# Fitting a helix to RsfS

How can a small helix cover an oily surface while also suiting the charges around it? The ribosomal silencing factor RsfS, from an unclassified Bacillota bacterium, poses this problem with a sheet bearing aromatic and aliphatic side chains, bordered by acids, an arginine and polar loops. Every structure and every change in binding described here is computed rather than measured.

The target: MVRLVIHLLVNLEKLQAELPSTHHAKLAAAAALEKKADDVVLIDMSSVSIMADYFLVCSVHTEGHARGVREAIEESMETSELKLRRREGSDSSGWVLLDWGDIVVHIFRGSEREYYDLEGLWGDAPAVKVEDTRSGDAV

The starting binder, a 77-residue minibinder: SEERLRELERESNGLRMARFYAEMPLADVEYLAEKSEGELAEFYEEIADDLKFYKEYLTDEIERVEEEIEEEKEALQ

The predicted pose of the binder on its target:
Amino acid sequence: MVRLVIHLLVNLEKLQAELPSTHHAKLAAAAALEKKADDVVLIDMSSVSIMADYFLVCSVHTEGHARGVREAIEESMETSELKLRRREGSDSSGWVLLDWGDIVVHIFRGSEREYYDLEGLWGDAPAVKVEDTRSGDAV
Amino acid sequence: SEERLRELERESNGLRMARFYAEMPLADVEYLAEKSEGELAEFYEEIADDLKFYKEYLTDEIERVEEEIEEEKEALQ
């Protein structure tokens, strides 16, 4: 009896697995981090609008860096069979928007992130800075 | 000047951001109109129409600014 109850409690915790949109948001964040994007933030928009579940916001330094991050995120989402609805801006303009519906990605170069201050618009929404937890600089 | 080109690109990006974000309230009110009846549904539809007009205005402004961007690029050659 006690062992069965403990088993059920552990299984109930596993049954609270993350939603598909949360999984996809984490994949997009991981792709951005793999390409060394800075200040990668996930904003939970699910209580703010029915349009999207997450915004991902990150910073890049150069046009080539912007392209690298954008391509990595697009490839990760395509591998998950998400269809890109639209793209706004460009790698060269200092801002790129990628829209998958439930997941929206903003890539800013240089000071453009602070200039537009989009994060201020959603300051009450839950947000998490995603950290790179890699190891391996001992080699 | 290259400074003017950057300022125009910021303006175009700002307009494109505003157009994209107008879709958040538009999606919300279109959903509410669909789930409502009578005068309440009509109210939400009127708000949706106003937001669509605002997006059209932003589209016209984007086109104007992007024409100026192309002119500035040509002047810099």

Each variant is compared with the parent sequence, meaning the best design so far. Swaps always refer to the binder, whose first helix forms the interface.

## The face of the first helix

Suppose we need a binder at least as good as the parent sequence. Does Y21→Q + E23→R + P25→A + S36→T clear that bar? Yes, it is predicted to surpass it, and becomes the parent sequence. The contacts hardly explain why. Y21 lay against the target's F55, H106, L118 and W122, whereas glutamine only grazes L118 and L121. R23 trades a salt bridge to the target's R86 for a like-charge encounter. Positions 25 and 36 make no lasting contact, though removing proline may steady the helix. No swap can be credited alone.

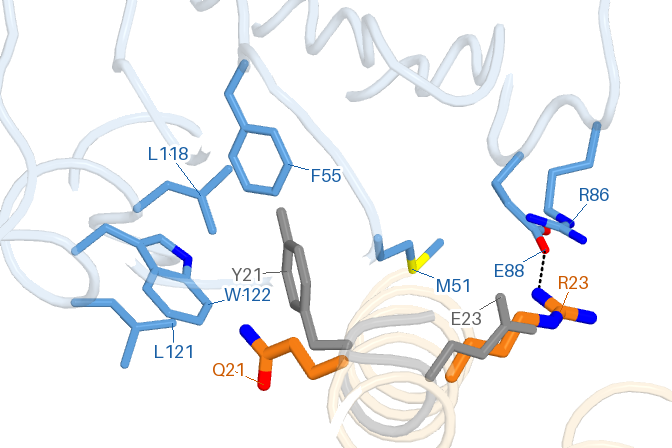
Y21→Q and E23→R near the target's F55, R86, L118 and W122, with old side chains gray, new ones orange and target residues blue. Dashes in these pictures mark polar contacts in a single prediction; the text goes by what most predictions agree on, which may be fewer bonds.

Can G14→L + R16→Y + M17→S + D28→M out-bind the parent sequence? No, it is predicted to fall far short, with no reliable bound arrangement. In the parent sequence, R16 pairs with the target's E88, M17 rests on W95, Y116 and L118, and D28 hydrogen-bonds to S49 and the I50 backbone. Disturbing these together may be too much.

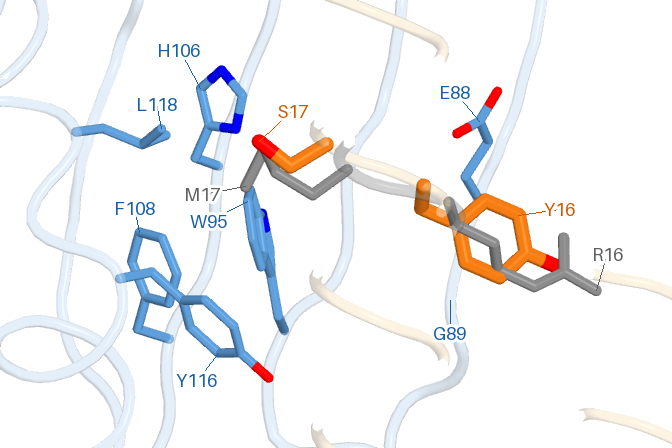
M17→S and R16→Y near the target's E88, W95, Y116 and L118.

## The rim of the site

Does E9→D make the binder stickier? No, about equally sticky in the model. Glutamate brushes the target's S92 and S93, and the shorter acid settles against S93, apparently to little effect.

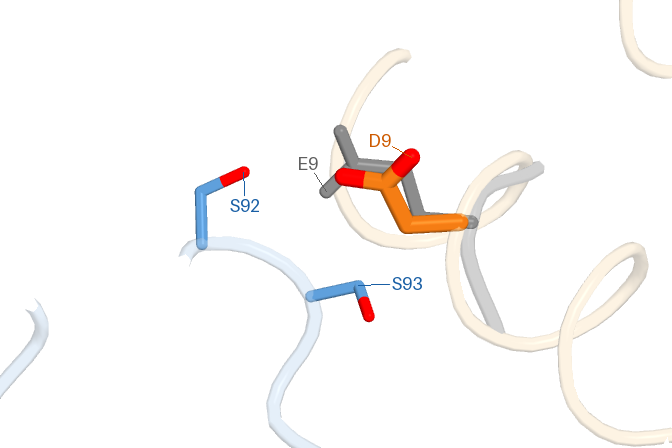
E9→D beside the target's S92 and S93.

Does G14→F at least keep pace with the parent sequence? Yes, predicted binding matches it. The backbone hydrogen bond to the target's Y116 survives, and the new ring leans on Y115. There seems to be room for bulk here, but no reward. As with every tie, the parent sequence stays.

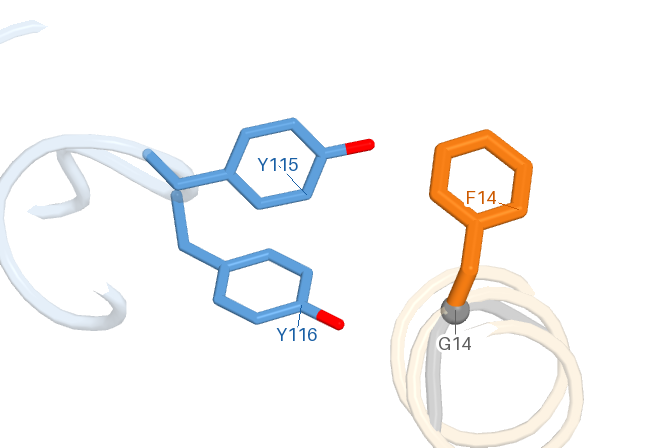
G14→F beside the target's Y115 and Y116, with the old binder overlaid on the new pose.

Can R23→D beat the parent sequence? No, the prediction is a tie. Aspartate replaces the like-charge contact with a salt bridge to the target's R86. That sounds helpful, but at an edge, water may screen attraction and repulsion alike.

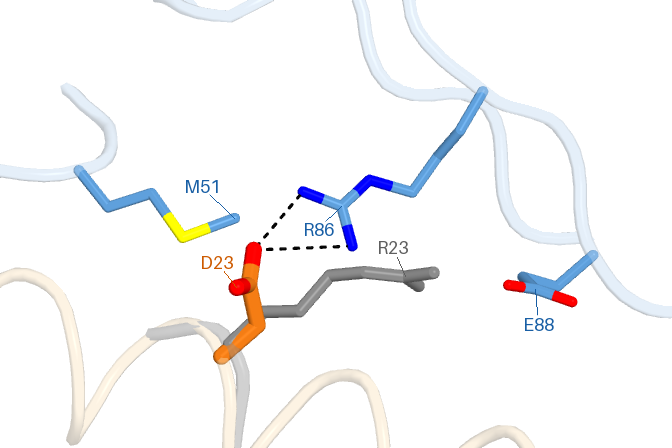
R23→D near the target's M51, R86 and E88.

## The sheet and its neighbouring loops

Is the binder stickier with F20→L + R23→M + A27→F + D28→H? No, it is expected to be less sticky. F20 spread across the target's M51, F55, L97, V104 and H106, while leucine reaches only M51 and W95. H28 gives up the hydrogen bonds to S49 and I50 on the target's loop. New packing by M23 and F27 against that loop apparently fails to compensate.

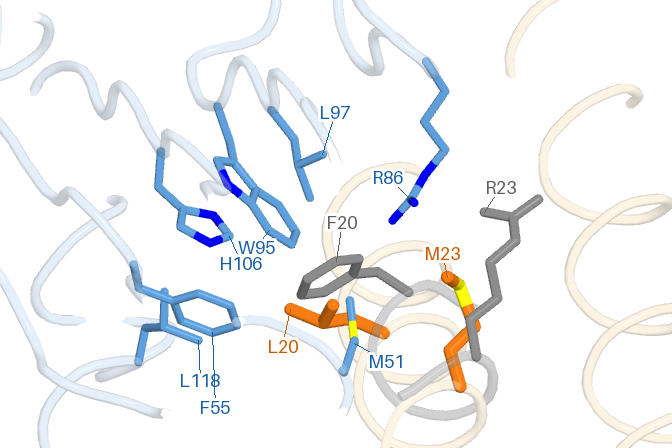
F20→L and R23→M near the target's M51, F55, R86 and L97.

Does R16→Y meet the standard of the parent sequence? No, its predicted binding falls short. Tyrosine still lies against the target's E88 and W95 but cannot form the salt bridge to E88. This lone swap suggests that the charge matters.

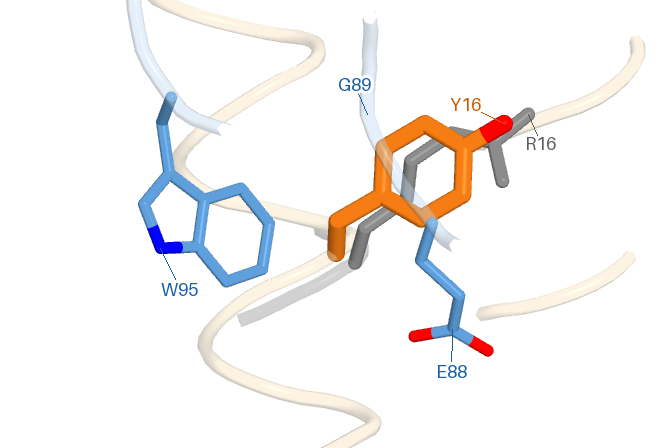
R16→Y beside the target's E88 and W95.

Can A27→G out-bind the parent sequence? Yes, in the model it can, and it becomes the new parent sequence. Both residues only skim the target's I50 and M51, so the contacts offer no explanation. Removing the methyl group might let the helix sit more comfortably against this loop.

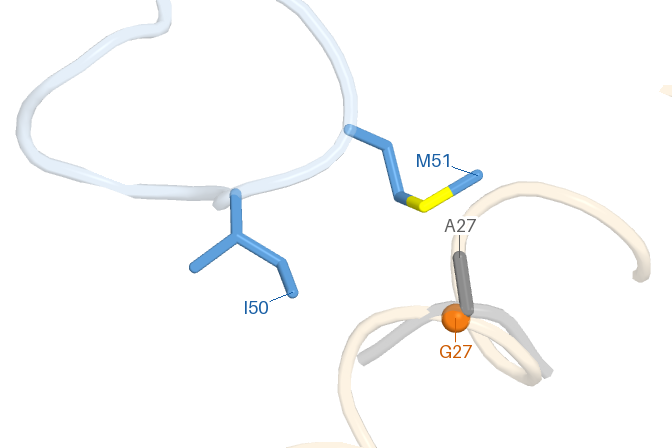
A27→G beside the target's I50 and M51.

Does R23→E + A25→D + F53→E + Y54→H add any stickiness? No, predicted binding is about the same. R23 pressed against the target's R86, while glutamate only grazes it and M51. The other swaps, including those on the binder's second helix, sit clear of the target.

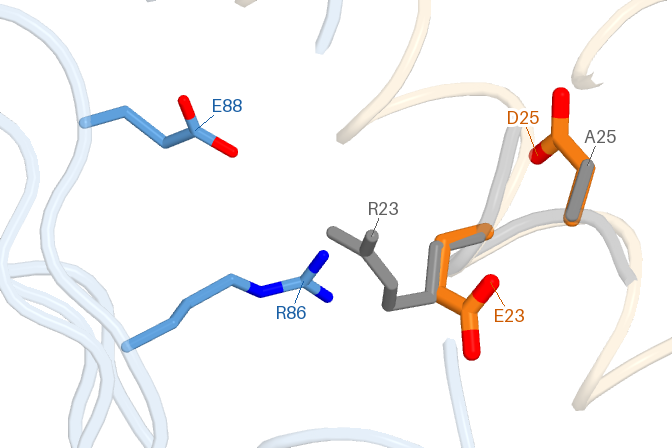
R23→E and A25→D with the target's R86 and E88.

Is Q21→N + M24→L + A25→L + D28→N at least as good as the parent sequence? No, it is predicted to fall short, despite added contacts. N21, L24 and L25 all newly engage the target's W122, and N28 keeps the hydrogen bonds to S49 and I50 while adding the V48 backbone. Meanwhile, the binder's G14 loses its bond to Y116, and F20 leaves H106. The cause is unclear, but more contact need not mean a better fit.

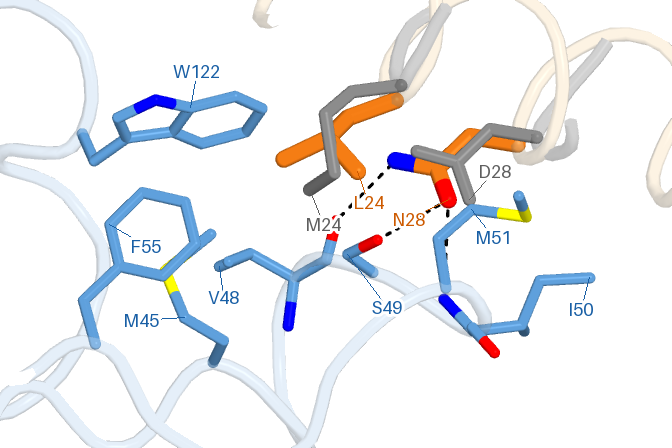
M24→L and D28→N near the target's S49, I50, M51 and W122.

## The aromatic patch and its surroundings

Can M17→V bind more tightly than the parent sequence? No, the model has it binding less well. Methionine reaches the target's W95, F108, Y116 and L118, whereas valine keeps only W95 and Y116. Short and branched, it probably leaves this hollow underfilled, and it suits helices less well.

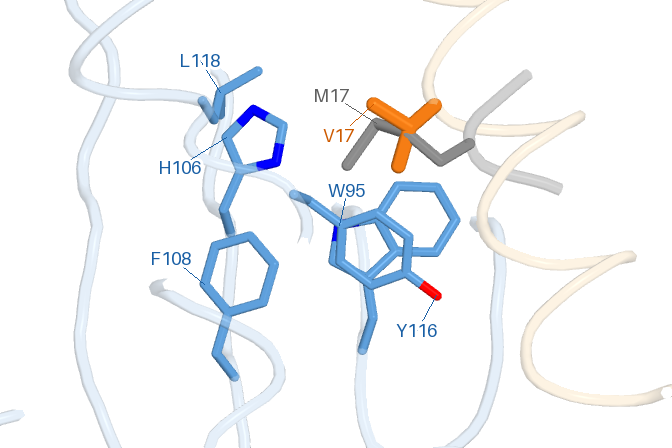
M17→V among the target's W95, F108, Y116 and L118.

Does N13→L + R19→K + F20→V + D28→E make the binder stickier? No, it is predicted to be far less sticky, and the model cannot place it with confidence. Leucine cannot make N13's side-chain hydrogen bonds to the target's S93, and valine is much smaller than F20. The other swaps keep their charges but change the reach toward the target's E88 and S49. Any of these could contribute.

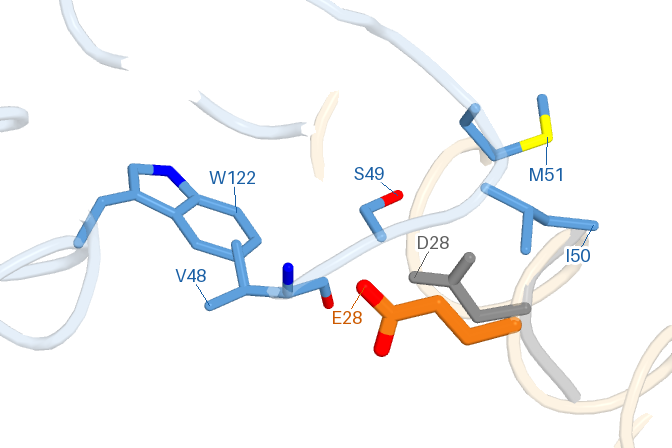
D28→E near the target's S49 and I50, with the variant overlaid on the earlier design's pose.

Does R10→L + F20→L + R23→H + M24→L hold level with the parent sequence? Yes, it is a predicted match. L10 trades a salt bridge for packing on the target's E112, and L20 leaves F55, L97, V104 and H106 for W95. H23 shifts from R86 to M51, and L24 adds W122. Phenylalanine at 20 is thus replaceable, at least in this company.

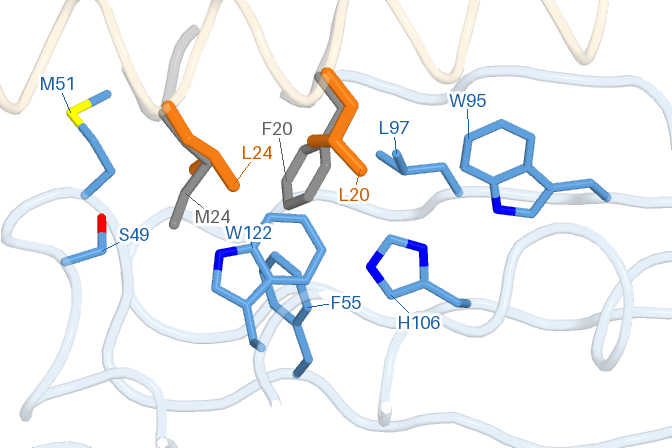
M24→L and F20→L near the target's M51, F55, W95 and W122, with the old binder overlaid on the new pose.

Can R16→D outdo the parent sequence? No, computed binding is weaker. Contact with the target's W95 remains, but an acid now faces E88 where a salt bridge stood. The binder's R23 pairs with E88 instead, seemingly without making up the loss.

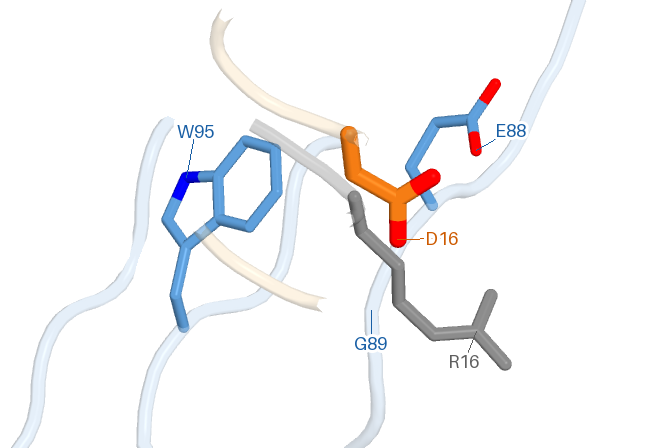
R16→D beside the target's E88 and W95.

Is the binder any stickier with K55→I? No, about equally sticky by prediction. This position lies on the binder's second helix, and neither side chain keeps contact with the target.

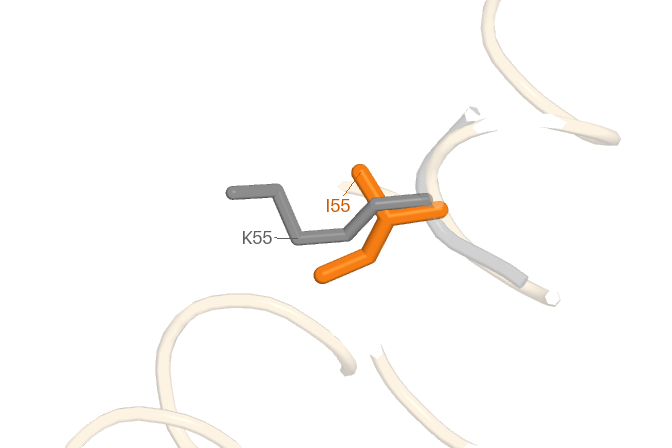
K55→I, with the old binder overlaid on the new pose and no target residue close enough to draw.

Does R16→Q + F20→W + R23→F + Y31→R reach the bar set by the parent sequence? No, it is predicted to fall short. W20 keeps the sheet contacts and adds a hydrogen bond to the target's D99, F23 spreads onto M51 and R85, and R31 still touches I50. Q16, however, exchanges the E88 salt bridge for a hydrogen bond to the G89 backbone. That loss is a plausible cause, given the lone swaps at 16.

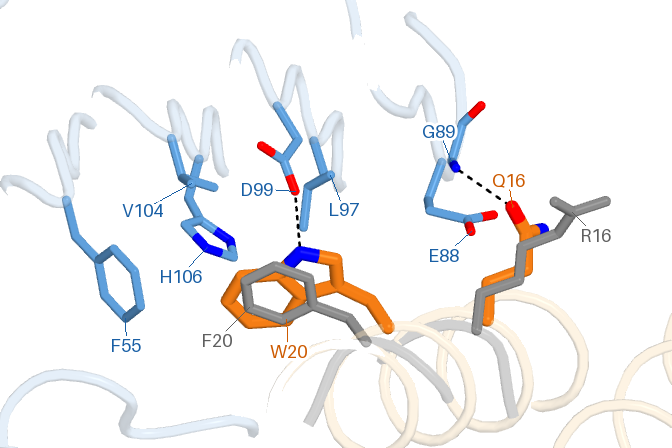
F20→W and R16→Q near the target's F55, E88, G89 and D99.

## The whole interface

The best design carries Y21→Q + E23→R + P25→A + S36→T + A27→G. It is predicted to bind far better than the starting binder, with a confidently modelled interface.

Its sequence: SEERLRELERESNGLRMARFQARMALGDVEYLAEKTEGELAEFYEEIADDLKFYKEYLTDEIERVEEEIEEEKEALQ

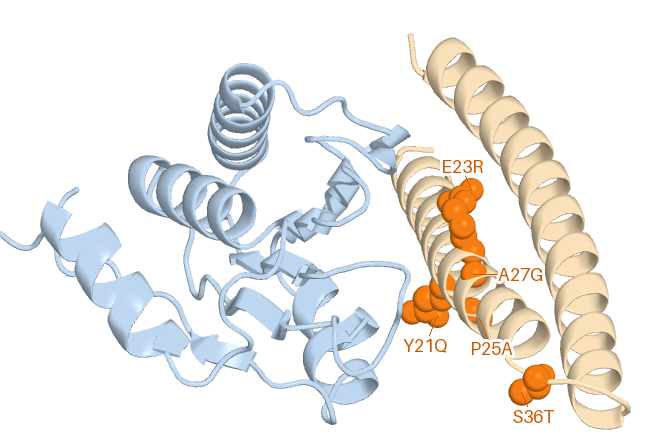
The final complex, with the target pale blue, the binder pale orange and side chains that differ from the start as orange spheres.

What does RsfS want from a binder? The predictions most clearly favor arginine at 16, paired with the target's E88, and a long hydrophobic methionine at 17, reaching among W95, F108, Y116 and L118. Hydrophobic side chains at 20 and 24 cover the target's sheet and M51, while glycine beats alanine at 27.

The predictions also support keeping N13 and D28 for their hydrogen bonds to the target's S93 and its S49–I50 loop. Every variant altering either fares worse, although neither is changed alone. Positions 9, 14 and 23 tolerate the single swaps tried, and position 21 needs no aromatic ring.

The modelled results argue against removing or reversing the charge at 16, shortening the side chain at 17, or expecting extra contacts by themselves to strengthen binding.